Interviewer: How does a binder grip a surface where histidines and charged side chains lie among aromatic rings and aliphatic patches? That is the problem this IS200/IS605 family transposase poses for an 81-residue minibinder.

The target sequence is: MNSHIQVYLHLVWGTWNRDEIILPSFERELWGELRNLVEKQGCRLLALGGTGNHVHLLVQFNATQTIADFVQILKGGSSIWVNEKVRPNLFFKWQGAYGAFSVGHREVPEIIGYIKKQKQHHANGTTTVGYETTNN

The starting binder is: MEILLLLAAMRDKDGVEHYIFVLADGRVLIASRDPDGEISRRIVEADNPLDVIDEIFDALDGEFIDEEEARRREAVRELLQ

Predicted starting complex, target first:
Amino acid sequence: MNSHIQVYLHLVWGTWNRDEIILPSFERELWGELRNLVEKQGCRLLALGGTGNHVHLLVQFNATQTIADFVQILKGGSSIWVNEKVRPNLFFKWQGAYGAFSVGHREVPEIIGYIKKQKQHHANGTTTVGYETTNN
Amino acid sequence: MEILLLLAAMRDKDGVEHYIFVLADGRVLIASRDPDGEISRRIVEADNPLDVIDEIFDALDGEFIDEEEARRREAVRELLQ
């Protein structure tokens, strides 16, 4: 029925204290659980990525719920999942805050690309982003 | 300078707020407001704008803030002047 819903959100949040606790050994399982939580709420996950201390999601959001409630389920559900089923001794915790930013339909492919290209740079150190200002 | 979208916003350990915009030409604009209200702007080129977000998050001990909080500050418009 509502195949024309075009609300897209870039969601971003980090781990508590920016701790590097999204370990390679369970990252794929965590991504899978986040996808399941998005889909159970009637939304569509378009891209998902991140580093050892934060995540980026692009979702097609269903307007029948608040963004805050939607994100609370994602963060709370995934935190419980890791702590109960994956790494009970890790004490996995997300930060309390999150970012949610609207994305226009025309920009969706670019944002998908950005998220998919963001691989592994935290695992081997940071990528240097020392580009110089080009005008003014 | 035409802004395509606001990609993310963060507050760093010193209370400076950073707003990361993607420009229509693909460059990244970082607009920063310190606790005293002073605004600075810089433009960077990055293959992936998310790397700019990562640098601020990790190097400046950032905490993400959402678009609704950012918009309550009419200042988003002022950051771009």

Designer: Every structure and effect here is predicted, and none is measured. Substituted residues are always the binder's, and the partners they touch are the target's.

Interviewer: Leu7 lies against His10 and hydrogen-bonds to it through the backbone, while Pro49 rests on Tyr114. Which way does predicted binding move with Leu7→Lys and Pro49→Ala?

Designer: Sharply downward. The binder shifts, Lys7 moves to Phe101, and Ala49 has no steady partner. Losing both original contacts probably unseats it.

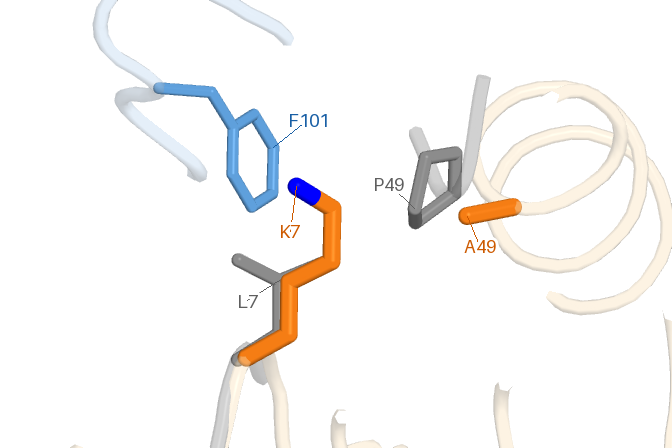
Leu7→Lys and Pro49→Ala near target Phe101, with the old binder overlaid on the new pose, old side chains gray, new ones orange and target residues blue. Dashes in these pictures mark polar contacts in a single prediction; the text follows the consensus of the predictions, so the two can differ.

Interviewer: Ile65 grazes Tyr98, Gly99 and Phe101; Glu67 touches Phe101 and hydrogen-bonds to Ala100 and Ser102. What would you expect Ile65→Leu with Glu67→His to do to binding?

Designer: Probably weaken it. Leu65 sits much as before, but His67 merely touches Ala100, suggesting that the lost hydrogen bonds matter.

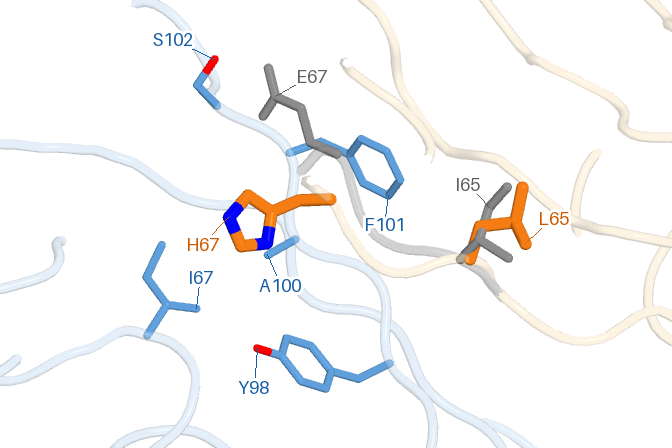
Glu67→His and Ile65→Leu beside target Tyr98, Ala100, Phe101 and Ser102.

Interviewer: Asn48 touches Tyr114 and hydrogen-bonds to its backbone. Suppose Asn48→Asp comes with Ile65→Ala at that grazing position. What happens?

Designer: Binding would probably weaken greatly. The binder cannot be placed reliably, so contacts offer no explanation.

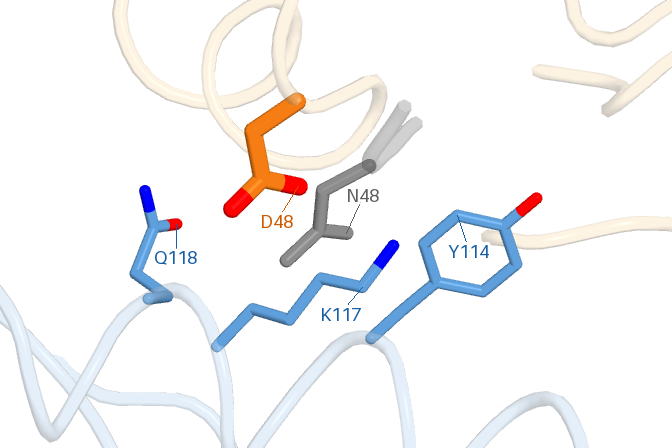
Asn48→Asp beside target Tyr114, Lys117 and Gln118.

Interviewer: Phe57 covers Gly14, Arg18, Asn53 and His54, Glu63 touches Ala97, and Glu67 holds Ala100 through Ser102. Sort Phe57→Ile, Glu63→Asn and Glu67→Ala together: stronger, weaker or unchanged?

Designer: A weaker binder, as modelled. Ile57 keeps only Arg18 and His54, and Ala67 loses Phe101 and Ser102. New hydrogen bonds, from Asn63 to Arg18 and Gln95 and from the Ala67 backbone to Tyr98, apparently cannot compensate.

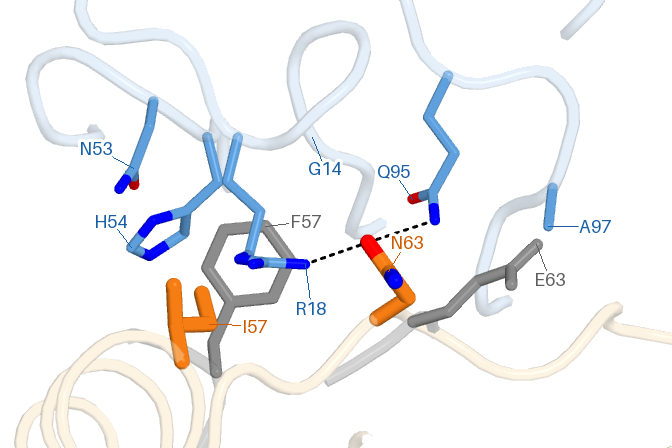
Phe57→Ile and Glu63→Asn beside target Arg18, His54, Gln95 and Ala97.

Interviewer: Ala8 only brushes Phe101. Would Ala8→Met, with Phe57→Gln replacing the ring by Arg18 and His54, be preferred over the current lead?

Designer: No, the starting design is predicted to bind far better. Met8 reaches His56 and Phe101, but Gln57 keeps only Arg18, and neighbouring helix contacts disappear. A flexible amide may support this helix less well than a ring.

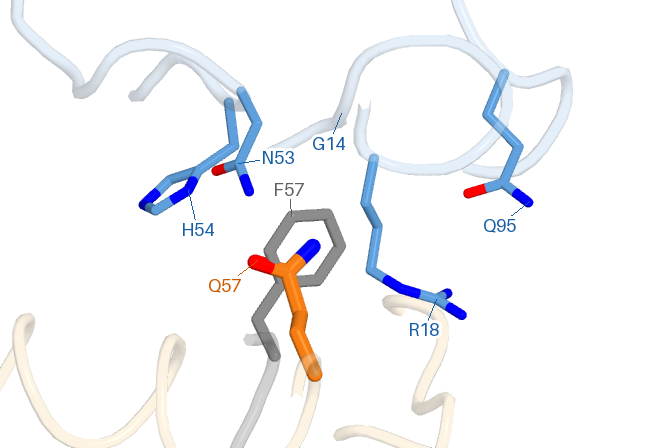
Phe57→Gln beside target Gly14, Arg18, Asn53 and His54.

Interviewer: Ala9 sits against Phe101, and Val22 skims Tyr114. Do these strand substitutions, Ala9→Met and Val22→Glu, weaken or strengthen association?

Designer: They are predicted to weaken it severely. No dependable arrangement emerges; crowding or a poorly accommodated charge is only a guess.

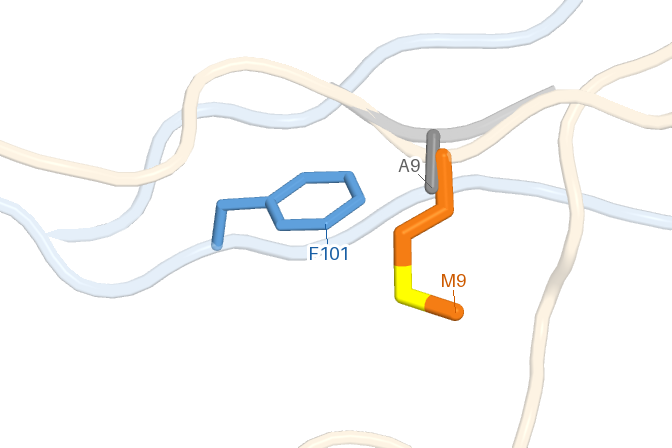
Ala9→Met near target Phe101, overlaid on the earlier pose.

Interviewer: On the first strand, Leu4 touches Glu107, Leu5 touches Glu107 and Ile111, and Leu7 meets His10. Where does binding go with Leu4→Asn, Leu5→Ile and Leu7→Val?

Designer: Far downward, by prediction. Ile5 keeps its partners, but Asn4 disengages and Val7 retains only the backbone hydrogen bond. Reduced nonpolar coverage is a plausible cause.

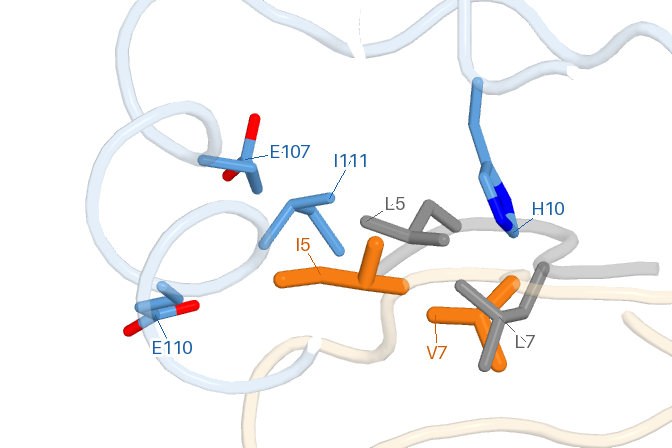
Leu7→Val and Leu5→Ile beside target His10, Glu107 and Ile111.

Interviewer: In the first helix, Leu50 nestles among His56, Tyr114, Ile115 and Gln118; Asp58 hydrogen-bonds to Asn53 near Glu20. What should Leu50→Phe with Asp58→Asn do to binding?

Designer: Probably strengthen it, making this the current lead. Phe50 additionally reaches His10 and Ile111, though Leu7 stops leaning on His10. Asn58 keeps the hydrogen bond without placing negative charge near Glu20. Fuller packing, less repulsion or both could explain the gain.

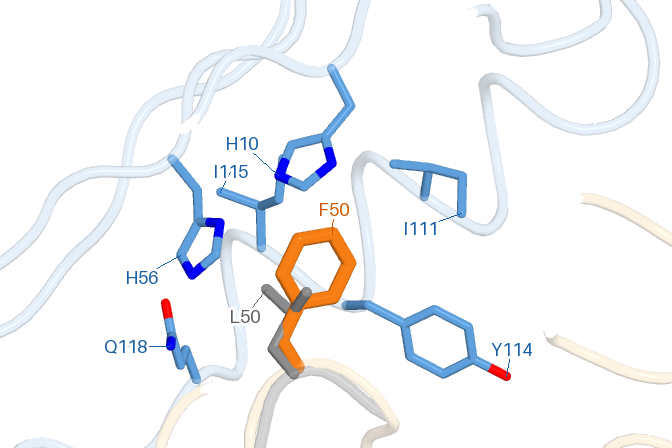
Leu50→Phe among target His10, His56, Ile111, Tyr114, Ile115 and Gln118.

Interviewer: Leu6 touches Phe101, Phe57 covers the Arg18 patch, and Glu63 meets Ala97. Suppose Leu6→Phe, Phe57→Met and Glu63→Arg are introduced?

Designer: Binding would likely fall steeply. The placement is too uncertain to blame any one substitution.

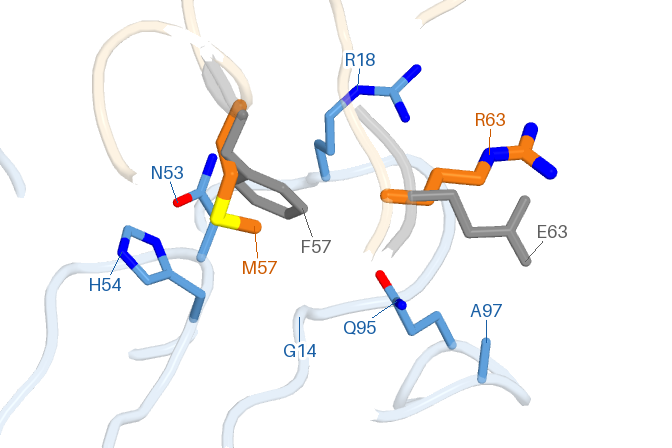
Phe57→Met and Glu63→Arg near target Arg18, His54 and Ala97, overlaid on the earlier pose.

Interviewer: Ala8 now rests on Phe101, and the Gly62 backbone hydrogen-bonds to Arg18. Which bin takes Ala8→Ile with Gly62→Pro: stronger, weaker or unchanged?

Designer: Much weaker, as computed. Ile8 keeps Phe101, but the binder shifts and both loop backbone bonds to Arg18 vanish. Proline, rigid and lacking an amide hydrogen, may distort that loop.

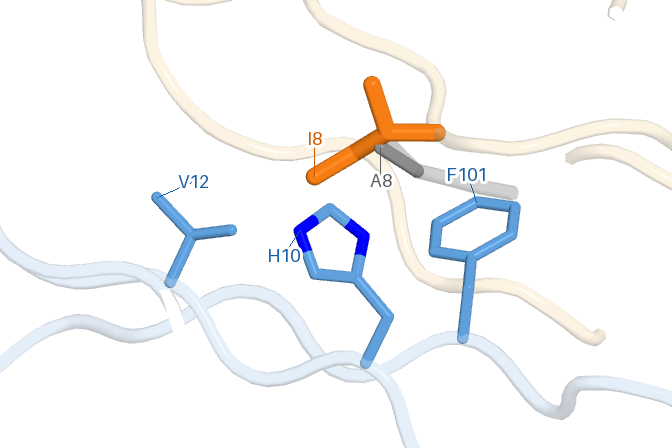
Ala8→Ile beside target His10, Val12 and Phe101.

Interviewer: Leu4 touches Glu107, and Asn58 bonds to Asn53. Would Leu4→Arg with Asn58→Asp be preferred?

Designer: No, the current lead is expected to bind better. Arg4 forms a salt bridge with Glu110, but Leu5 loses Glu107, and Asp58 restores a probably unfavorable charge beside Glu20.

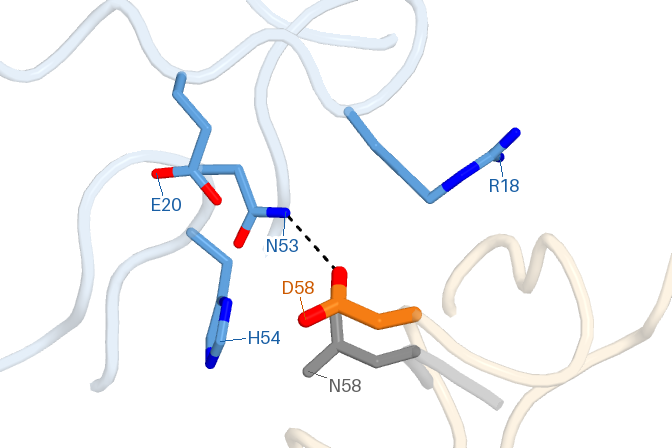
Asn58→Asp beside target Glu20 and Asn53.

Interviewer: Phe50 spans the pocket between His10 and Tyr114; Phe64 covers Val12, Trp13 and Tyr98. Does Phe50→Met with Phe64→Pro weaken or strengthen association?

Designer: It weakens the modelled association. Met50 misses Ile111 and Pro64 misses Trp13, suggesting that the rings supply useful reach. Gly62 also loses its bond to Arg18.

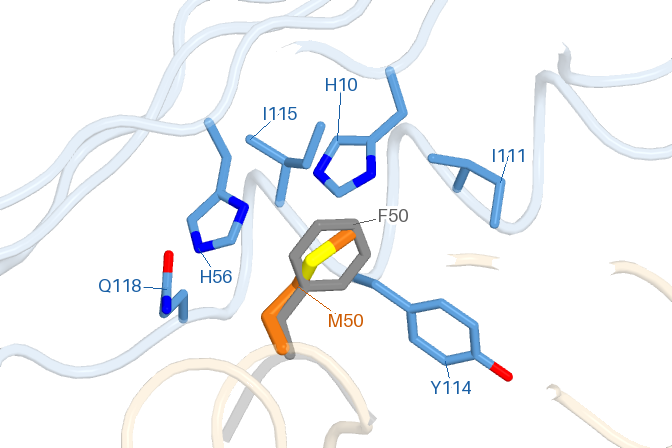
Phe50→Met among target His10, His56, Ile111 and Tyr114.

Interviewer: Leu4 meets Glu107, Pro49 meets Tyr114, and Ile65 skims the strand around Tyr98. Which way does binding move with Leu4→Gly, Pro49→Asn and Ile65→Val?

Designer: Steeply downward in the prediction, with no trustworthy complex to show why.

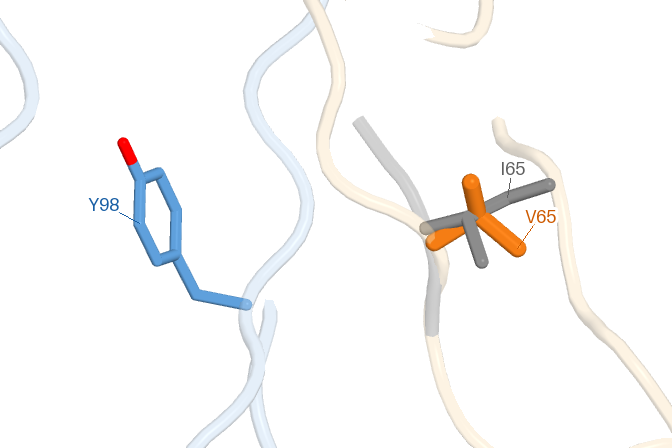
Ile65→Val near target Tyr98, overlaid on the earlier pose.

Interviewer: Ile43 has no steady partner, Phe57 covers the Arg18 patch, and Asp66 touches Gly99. What do you expect from Ile43→Val, Phe57→Tyr and Asp66→Thr?

Designer: Probably stronger binding, and all three enter the current lead. Tyr57 touches just Arg18 and His54, while Thr66 moves onto Tyr98. Ile57 has those same partners in a losing variant, so contacts alone don't explain the gain.

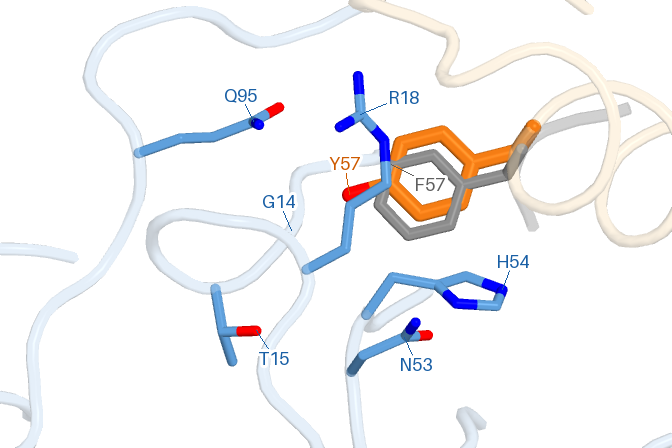
Phe57→Tyr beside target Gly14, Arg18, Asn53 and His54.

Interviewer: Leu6 lies against Phe101, and Asp47 grazes Tyr114. Suppose Leu6→Met and Asp47→His come next?

Designer: Binding would likely improve, so both carry forward. Their partners stay the same, and Glu67 loses one bond to Ser102. Flexible methionine may fit the ring better, but the contacts don't establish a cause.

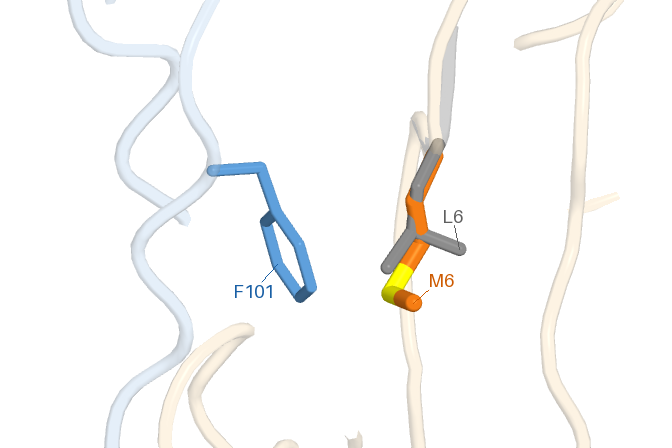
Leu6→Met beside target Phe101.

Interviewer: Asn48 bonds to the Tyr114 backbone, and Gly62 to Arg18. Sort Asn48→Asp with Gly62→Thr: stronger, weaker or unchanged?

Designer: Essentially unchanged in predicted binding, so the current lead stays. Asp48 loses its bond but still touches Tyr114, and Thr62 preserves the backbone bond. This hints that Ile65→Ala contributes to the earlier collapse involving Asp48, although the backgrounds differ.

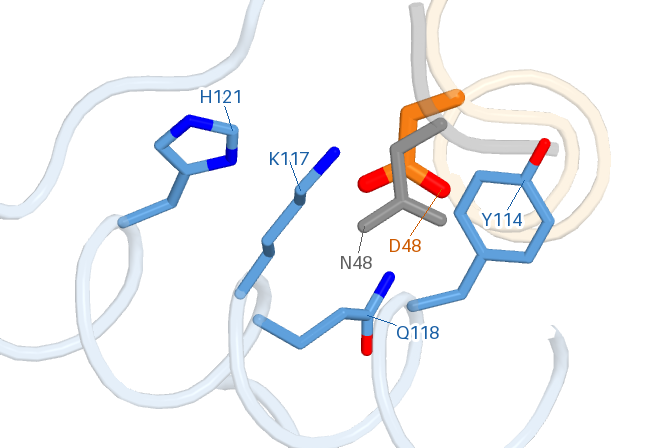
Asn48→Asp beside target Tyr114, Lys117, Gln118 and His121.

Interviewer: Ala9 touches Phe101, Asn48 holds Tyr114, and Ile65 skims Tyr98 through Phe101. Would Ala9→Gly, Asn48→Asp and Ile65→Leu be preferred?

Designer: No, predicted binding favors the current lead. Leu65 changes little, but Gly9 and Asp48 make only glancing contact, and Ala8 loses Phe101. Thinner packing around that ring may contribute.

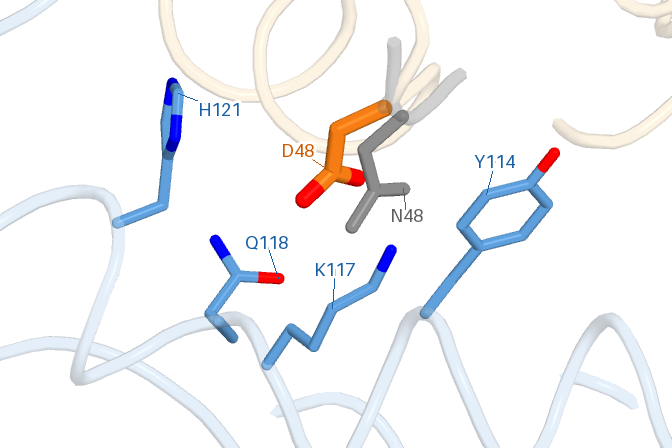
Asn48→Asp with target Tyr114, Lys117, Gln118 and His121.

Interviewer: Pro49 rests on Tyr114, and Phe50 fills its pocket, with a backbone bond to Gln118. Does Pro49→Met with Phe50→Asn weaken or strengthen association?

Designer: It greatly weakens the computed association. The binder shifts, Met49 takes over part of the pocket, and Asn50 touches Thr51 and bonds to His56. Asn48 loses Tyr114. The rearrangement seems a poor replacement for the aromatic anchor.

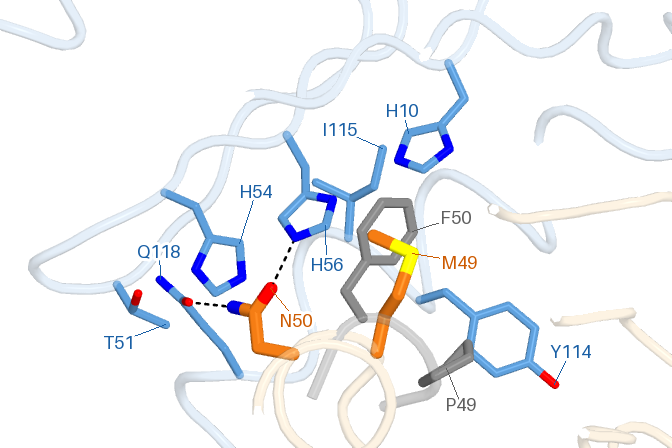
Phe50→Asn and Pro49→Met near target His10, Thr51, His56 and Tyr114, with the old binder overlaid on the new pose.

Interviewer: Asn48 holds Tyr114, while Asp61 engages Arg18 through packing, a salt bridge and a backbone bond. Where does binding go with Asn48→Ser and Asp61→Gly?

Designer: Downward, as predicted. Ser48 keeps the hydrogen bond but leans on Gln118, and Gly61 retains only its backbone bond. The missing salt bridge is a likely cost.

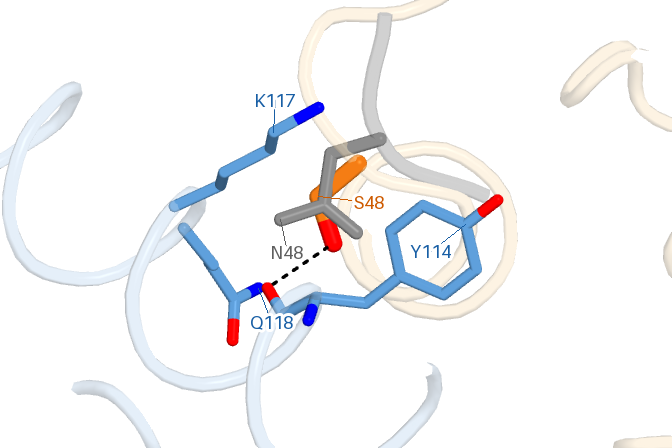
Asn48→Ser beside target Tyr114, Lys117 and Gln118.

Interviewer: Which design comes out best overall?

Designer: The one carrying Leu6→Met, Ile43→Val, Asp47→His, Leu50→Phe, Phe57→Tyr, Asp58→Asn and Asp66→Thr. It is predicted to bind far better than the start, with a confidently modelled interface.

Its sequence is: MEILLMLAAMRDKDGVEHYIFVLADGRVLIASRDPDGEISRRVVEAHNPFDVIDEIYNALDGEFITEEEARRREAVRELLQ

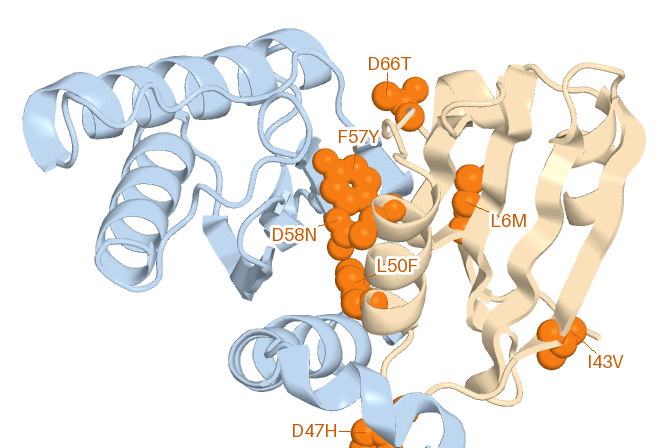
The final complex, with the target pale blue, the binder pale orange and side chains that differ from the start as orange spheres.

Interviewer: What does this target want from a binder?

Designer: Every step combines substitutions, so individual preferences are inferences. In the binder's first helix, the predictions favor Pro49 against Tyr114, phenylalanine at 50 reaching His10 and Ile111, an aromatic ring at 57 against Arg18 and His54, and a neutral hydrogen-bonding residue at 58 near Glu20.

Along the first strand, they favor nonpolar side chains, with Met6, Ala8 and Ala9 around Phe101, and Leu7 bonding through its backbone to His10. Further along, they favor an acid at 61 for Arg18, a ring at 64 for Val12, Trp13 and Tyr98, and Glu67 hydrogen-bonding to Ala100 and Ser102. They argue against amide side chains at 50 or 57, negative charge at 58, proline at 62, and trimming the first strand's leucines or Ile65.